How can a small protein hold on to a surface where greasy side chains and exposed backbone lie between flexible positive charges? This site on an RpiB/LacA/LacB family sugar-phosphate isomerase from Pseudomonadota poses that problem, since a binder must make up for the water it strips from each polar group.

Target sequence: MSIIALAADHRGFALKKELLDYVRQLGFMPLDLGTNTTGRVDSQDYAVAAAKALKDGKAEKAIIICGSGNGIAMAANRFPHVRAAVCAHVTAARRAREHNDANMLSLGADFLGIEVIKECVEAFLKTDFQGGRYADRVARLTALDPKKL

The starting design is a 75-residue minibinder: SDDDEDDAIYYKSLAENFREMLNGPPPGNKSPEEIRKFLRSLYKIVENKPVSPELKALKEEVLALIRQLLEMYSQ

Modelled complex:
């Protein structure tokens, strides 16, 4: 059993609330990082909250949500320990785990139906990283240094 | 501080989840063994991590809830 952080801006607020229950049904403990209001907020703040929860060991993985899923993922991926994948279908979510050891699933609340979202969440939470040659690729990703550009 | 706010969210979430577990089924029908393993591991992490004075009572509540759950799942 693991702790899964959930973070969303105002566009993802309702989906986050539903996914808190779904994550628990799947056998995981949800950590609700907000937002907990319907008022307009900045998705970057919730990407930072999710990144910090992973950094501090408070959650193993995170599900992050904005309108398209792109903004919150771009912000989260600013941190070298984060591997956020924007997924629009179950195959993408499974592959992000298997090959890339994704530790954040990003979802676009404006674009995705609930059945697609639930398939993505289940695949993301239940699919193991394959390791082996993929671990070498993840290590190279993690070692990228913006100072060497 | 931002660390105090992050800790408050974390410990409140743990307490809420553990109260729900005391009053309902385990998450995803996890076995008692899986739940005990998770709770023992988490107890050690929480016990050993210092918190601000404002959060000491909440931390102790979380530790007490974990002990209650470990007793509940001992059978």
């Amino acid at each position: 059993m693991s702790i899964i952080a959930l973070a969303a801006d105002h566009r993802g607020f309702a989906l986050k609330k539903e996914l808190l229950d779904y994550v628990r049904q799947l056998g995981f403990m949800p950590l609700d990082l907000g937002t907990n209001t319907t008022g307009r907020v900045d998705s970057q703040d919730y990407a930072v909250a999710a990144a910090k929860a992973l950094k501090d060991g408070k959650a193993e993985k995170a599900i992050i949500i904005c309108g398209s899923g792109n903004g919150i993922a771009m912000a989260a991926n600013r941190f070298p320990h984060v591997r956020a994948a924007v997924c629009a279908h179950v195959t993408a979510a499974r592959r992000a785990r298997e090959h890339n050891d994704a530790n954040m699933l990003s979802l676009g609340a404006d674009f995705l139906g609930i059945e697609v979202i639930k398939e993505c969440v289940e695949a993301f939470l239940k699919t193991d990283f394959q390791g082996g040659r993929y671990a070498d690729r993840v290590a190279r990703l993690t070692a990228l240094d913006p100072k060497k550009l | 501080s931002d660390d105090d706010e992050d800790d408050a969210i974390y410990y409140k979430s743990l307490a809420e989840n553990f109260r729900e577990m005391l009053n309902g089924p385990p998450p995803g029908n996890k076995s008692p063994e899986e739940i005990r393993k998770f709770l023992r591991s988490l107890y050690k992490i929480v016990e050993n991590k210092p918190v601000s004075p404002e959060l000491k009572a909440l931390k102790e509540e979380v530790l007490a809830l974990i002990r209650q759950l470990l007793e509940m799942y001992s059978q």

All structures and binding outcomes here are predictions, with no measurements behind them. Each mutant is built on the running best, initially the starting design, and its substitutions are carried forward only if it is superior by the score. Substitutions always refer to the binder.

What happens with D3F/F18Y, both in the binder's first helix?

Prediction: Computed binding goes down. Phenylalanine cannot replace the salt bridge from binder D3 to target K52 and finds no lasting partner. Binder Y18 still rests against target M29, but binder N17 loses its contact with that methionine and its hydrogen bond to the backbone of target P30. Either substitution could be responsible.

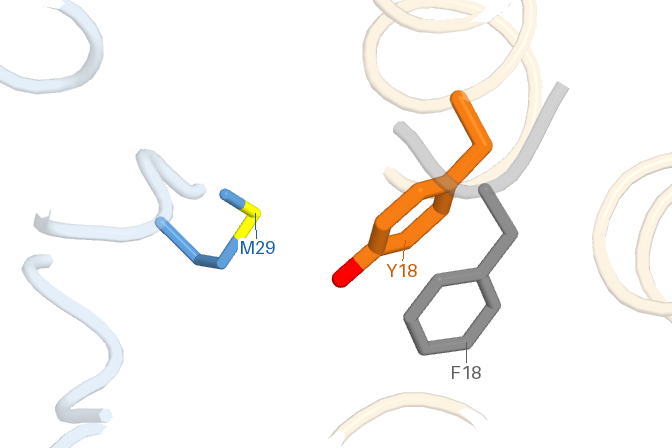
F18Y beside target M29, with the old side chain gray, the new one orange and target residues blue. Each close-up shows one of several predicted models, with close polar atoms joined by dashes; the text goes by what most predictions agree on, which may be fewer bonds.

How does the same helix respond to Y10P/E20D?

Prediction: This mutant is far inferior by the score. Binder Y10 originally lies against target L31 and K58, and binder E20 pairs with target R24. The mutant cannot be placed reliably, so its contacts are unknown. Proline removes an aromatic ring and tends to disrupt helices, a plausible cause, though the shorter aspartate may contribute.

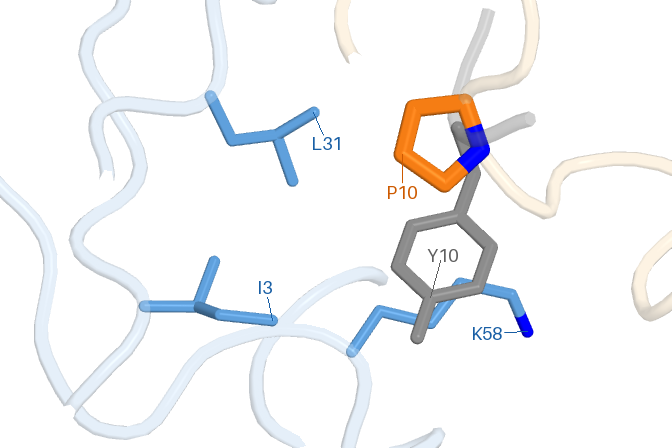
Y10P with target I3, L31 and K58.

What does D3V/M21E do in the first helix?

Prediction: The mutant is predicted to bind much more weakly. Valine gives up the salt bridge to target K52. Binder residue 21 only grazes target M1 and M29 before and after, but a charge near these nonpolar side chains may be costly. In the binder's loop, P27 and G28 also lose their hold on target R24.

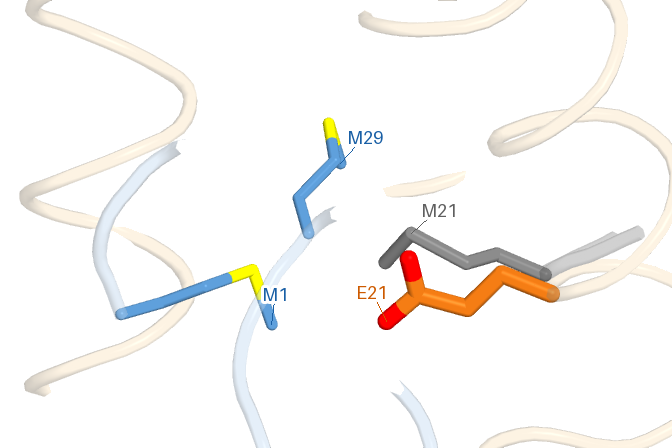
M21E near target M1 and M29.

What follows from K30E/F38V, in the loop and second helix?

Prediction: Computed binding goes down sharply. In the running best, binder K30 touches target G27, while binder F38 covers target M1, I3 and M29. No dependable arrangement emerges for the mutant. Valine is probably too small to span that nonpolar patch, although its effect cannot be separated from the charge reversal.

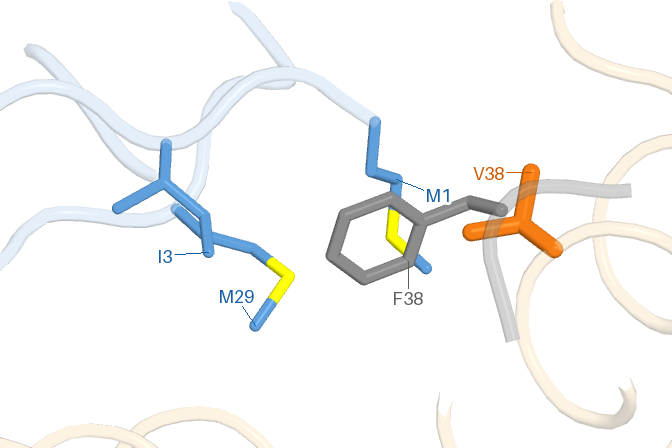
F38V with target M1, I3 and M29.

How does D7E/G28T, in the first helix and loop, compare?

Prediction: It is inferior by the score. Binder E7 preserves the salt bridge to target K58. Threonine trades glycine's backbone hydrogen bond with target R24 for a bond to the backbone of target Q25, and binder P27 leaves target R24 and G27. Glycine may permit a loop shape that a branched residue resists.

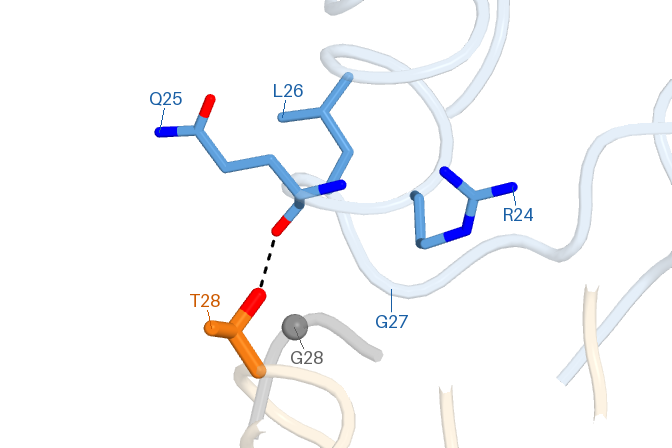
G28T alongside target R24, Q25, L26 and G27.

What about K30R/F38Y, which keeps a positive charge and an aromatic ring?

Prediction: Weaker binding is expected. Binder R30 adds contact with target M1 and a hydrogen bond to the backbone of target G27. However, binder Y38 lacks phenylalanine's contact with target I3, and binder P27 and G28 release target R24. The added hydroxyl may suit the nonpolar patch poorly, or arginine may displace the loop.

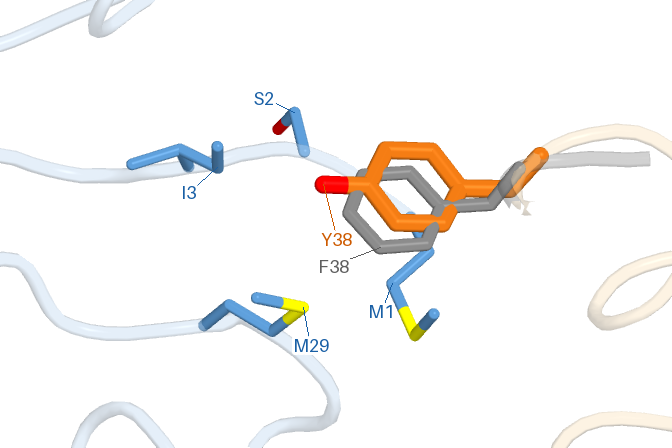
F38Y with target M1, S2, I3 and M29.

Where does S13I/N17E, midway along the first helix, lead?

Prediction: Computed binding goes down. Binder S13 and N17 both originally hydrogen-bond to the backbone of target P30. Isoleucine instead leans on target L31, and glutamate forms a salt bridge with target R24, which loses its contacts with binder P27 and G28. Neither new side chain can donate a hydrogen bond to a backbone carbonyl, which may outweigh the gains.

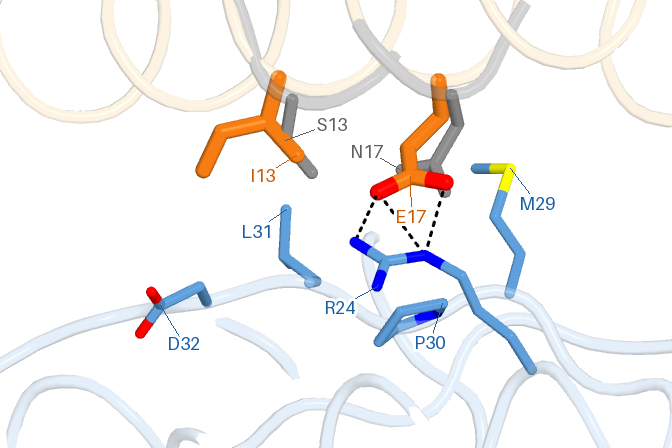
S13I/N17E with target R24, M29, P30, L31 and D32.

What is the effect of P27H/F38S, in the loop and second helix?

Prediction: By the score, the mutant is far inferior. Binder P27 fits against target M1, R24 and G27, whereas histidine retains only the arginine. Binder S38 hydrogen-bonds to the backbone of target M1 but no longer reaches target I3 or M29. That bond seems a poor exchange for the lost nonpolar contact.

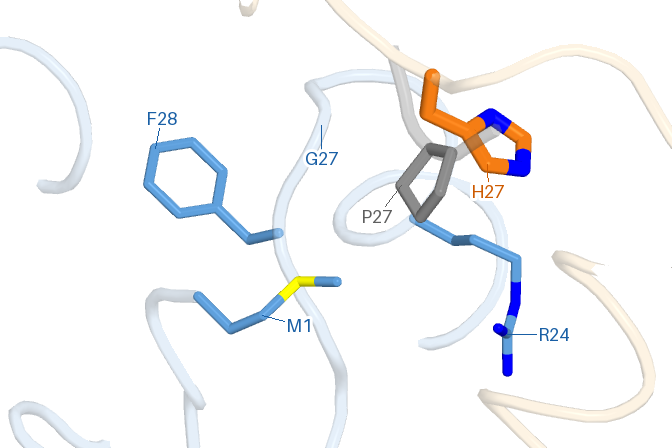
P27H near target M1, R24, G27 and F28.

How do the same positions fare with P27W/F38I?

Prediction: The design is predicted to bind far more weakly. Tryptophan spreads over target R24, G27, F28 and M29 and makes hydrogen bonds to the target backbone. Yet binder I38 has no stable contact, and target R24 loses its salt bridge to binder E20 and its backbone bond to binder G28. Extensive contact at one position apparently need not repay losses elsewhere.

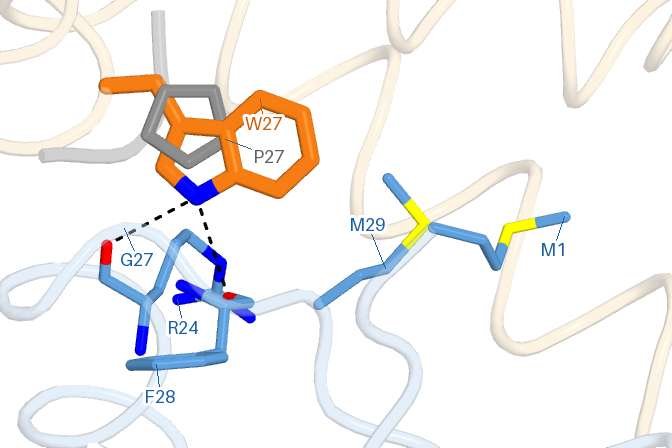
P27W with target M1, R24, G27, F28 and M29.

What comes of F18Y/E20K in the first helix?

Prediction: Computed binding goes down a long way. Lysine replaces the salt bridge to target R24 with a like charge that hardly makes contact. Binder Y18 stays on target M29, but, as in D3F/F18Y, binder S13 and N17 lose their hydrogen bonds to target P30. The repetition suggests that tyrosine shifts the helix, with repulsion perhaps adding to the cost.

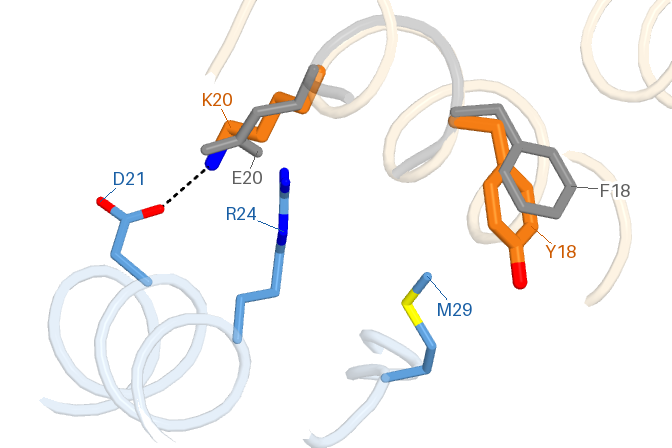
F18Y/E20K with target D21, R24 and M29, the old binder overlaid on the new pose.

Does D6E/E20Y, also in that helix, change the picture?

Prediction: The mutant is inferior by the score. Binder E6 still touches target K52 but loses the salt bridge and approaches the negative charge of target D56. Binder D3 loses its bridge too. Tyrosine lies against target R24 without a charge pair. The longer acid may be poorly positioned, though neither substitution is tested alone.

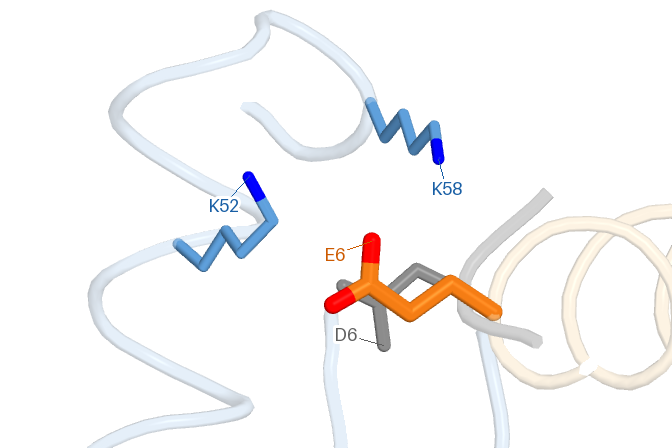
D6E with target K52 and K58.

What results from E20L/I45F, with a substitution in each of the first two helices?

Prediction: Computed binding goes up, and this mutant becomes the running best. Leucine keeps contact with target R24, presumably along its hydrocarbon stem, so the salt bridge is dispensable here. Binder F45 reaches target G57, where isoleucine had no lasting contact. Binder M21, F38 and L42 gain contacts with target M1, S2 and I3, respectively. Broader packing may explain the gain, which belongs to the pair.

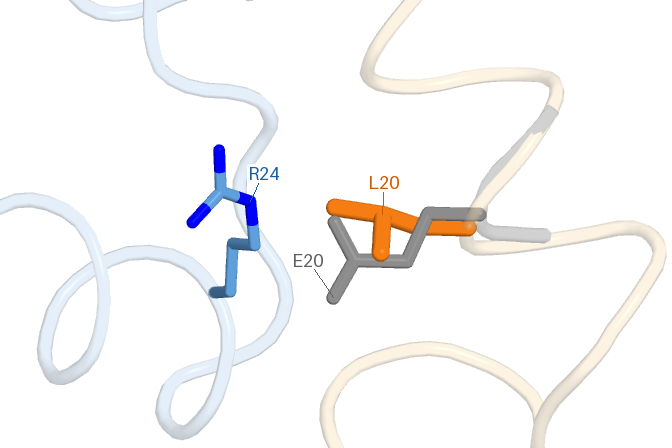
E20L beside target R24.

With E20L/I45F in place, what does K30N/K49M do in the binder's loops?

Prediction: It is predicted to bind more tightly, so both substitutions join the running best. Binder N30 touches target M1 and hydrogen-bonds to the backbone of target G27. Binder P25 gains a backbone hydrogen bond to target R24 as binder N17 loses its bond there, and binder P27 settles against target R24 and F28. A better seated loop is a likely reason. Binder residue 49 only brushes target K58 in either form, but removing a positive charge there could also help.

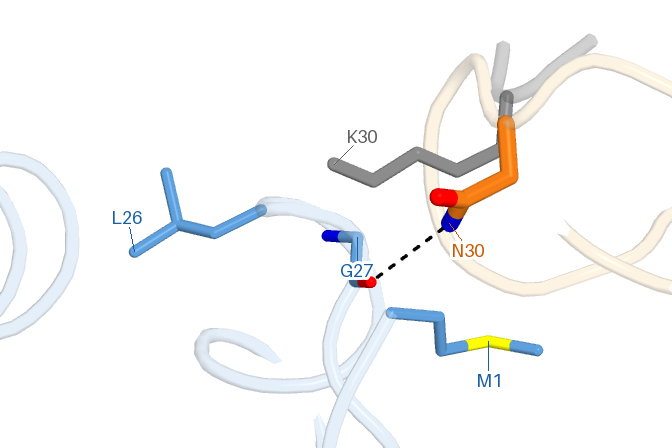
K30N with target M1, L26 and G27.

How does this running best respond to D6E/F38I in its helices?

Prediction: The result is far inferior by the score. Binder E6 keeps the salt bridge to target K52 this time, but again sits near target D56. Where binder F38 spans target M1, S2, I3 and M29, isoleucine touches only the first. Lost coverage and charge repulsion may both matter.

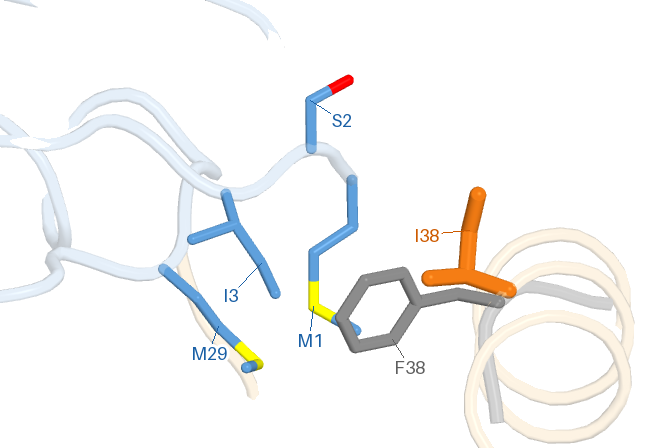
F38I with target M1, S2, I3 and M29.

What if M21D/F45D places an aspartate in each of those helices?

Prediction: Computed binding goes down. Binder D21 makes a salt bridge to target R24, which methionine only skims. But binder D45 loses the ring's contacts with target G57 and K58, binder L42 leaves target I3, and binder P25 loses its bond to target R24. The new charge pair seems insufficient to cover these losses.

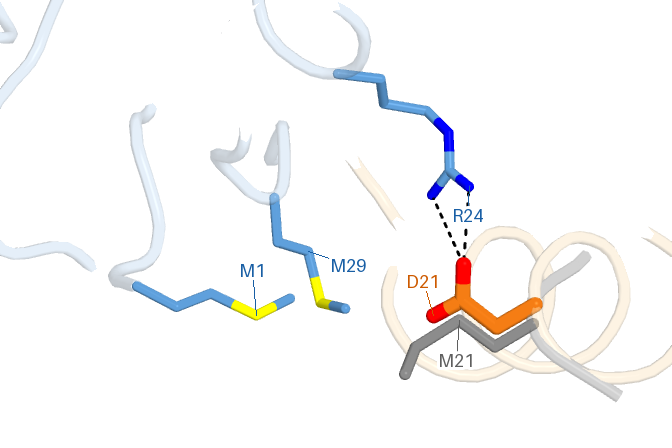
M21D near target M1, R24 and M29.

What does L14F/P27Q bring to the first helix and loop?

Prediction: Much weaker binding is predicted. Binder F14 makes fuller contact with target I3 than leucine does. Glutamine, however, touches target Q25 in place of proline's partners, target M1, R24, G27 and F28, and binder P25 and G28 lose their hydrogen bonds to target R24. Proline's rigid ring may be what organizes this loop.

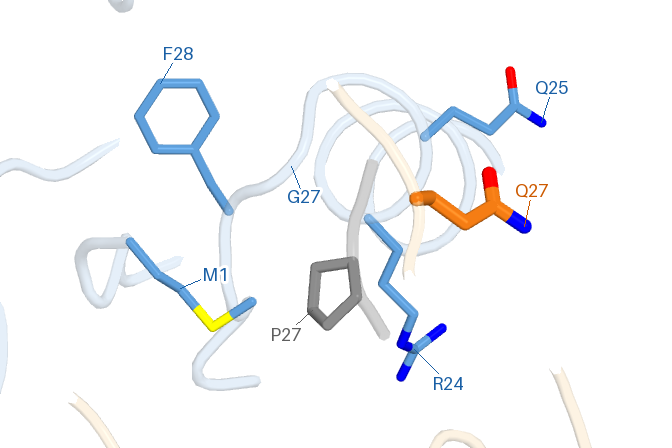
P27Q with target M1, R24, Q25, G27 and F28.

The best design overall carries E20L/K30N/I45F/K49M. It is far superior to the start by the score, and its interface is modelled with confidence.

Final sequence: SDDDEDDAIYYKSLAENFRLMLNGPPPGNNSPEEIRKFLRSLYKFVENMPVSPELKALKEEVLALIRQLLEMYSQ

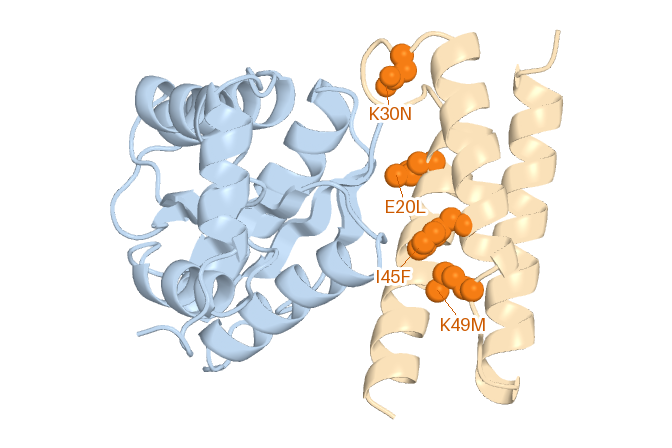
The final complex, with the target pale blue, the binder pale orange and side chains that differ from the start as orange spheres.

What, then, does this target want? Because substitutions come in pairs, each preference is an inference. The predictions favor nonpolar cover for target M1, I3 and M29, centered on binder F38 and supported by binder F18 and L42. They also favor a closely fitted binder loop, with rigid P27, flexible G28 and a short hydrogen-bond donor in N30. Binder L20 against target R24 and binder F45 against target G57 and K58 extend the packing, while an uncharged residue at binder position 49 may spare some repulsion.

Along the binder's first helix, the favored pattern is acidic D3, D6 and D7 facing target K52 and K58, aromatic Y10 over target L31 and K58, and donors S13 and N17 meeting the backbone of target P30. The predictions argue against smaller or more polar residues at binder position 38, replacing the loop's P27 or G28, proline within the first helix, and acids at binder position 21. They also discourage a longer acid near target D56, a positive charge facing target R24, and new salt bridges bought at the expense of backbone hydrogen bonds and nonpolar fit.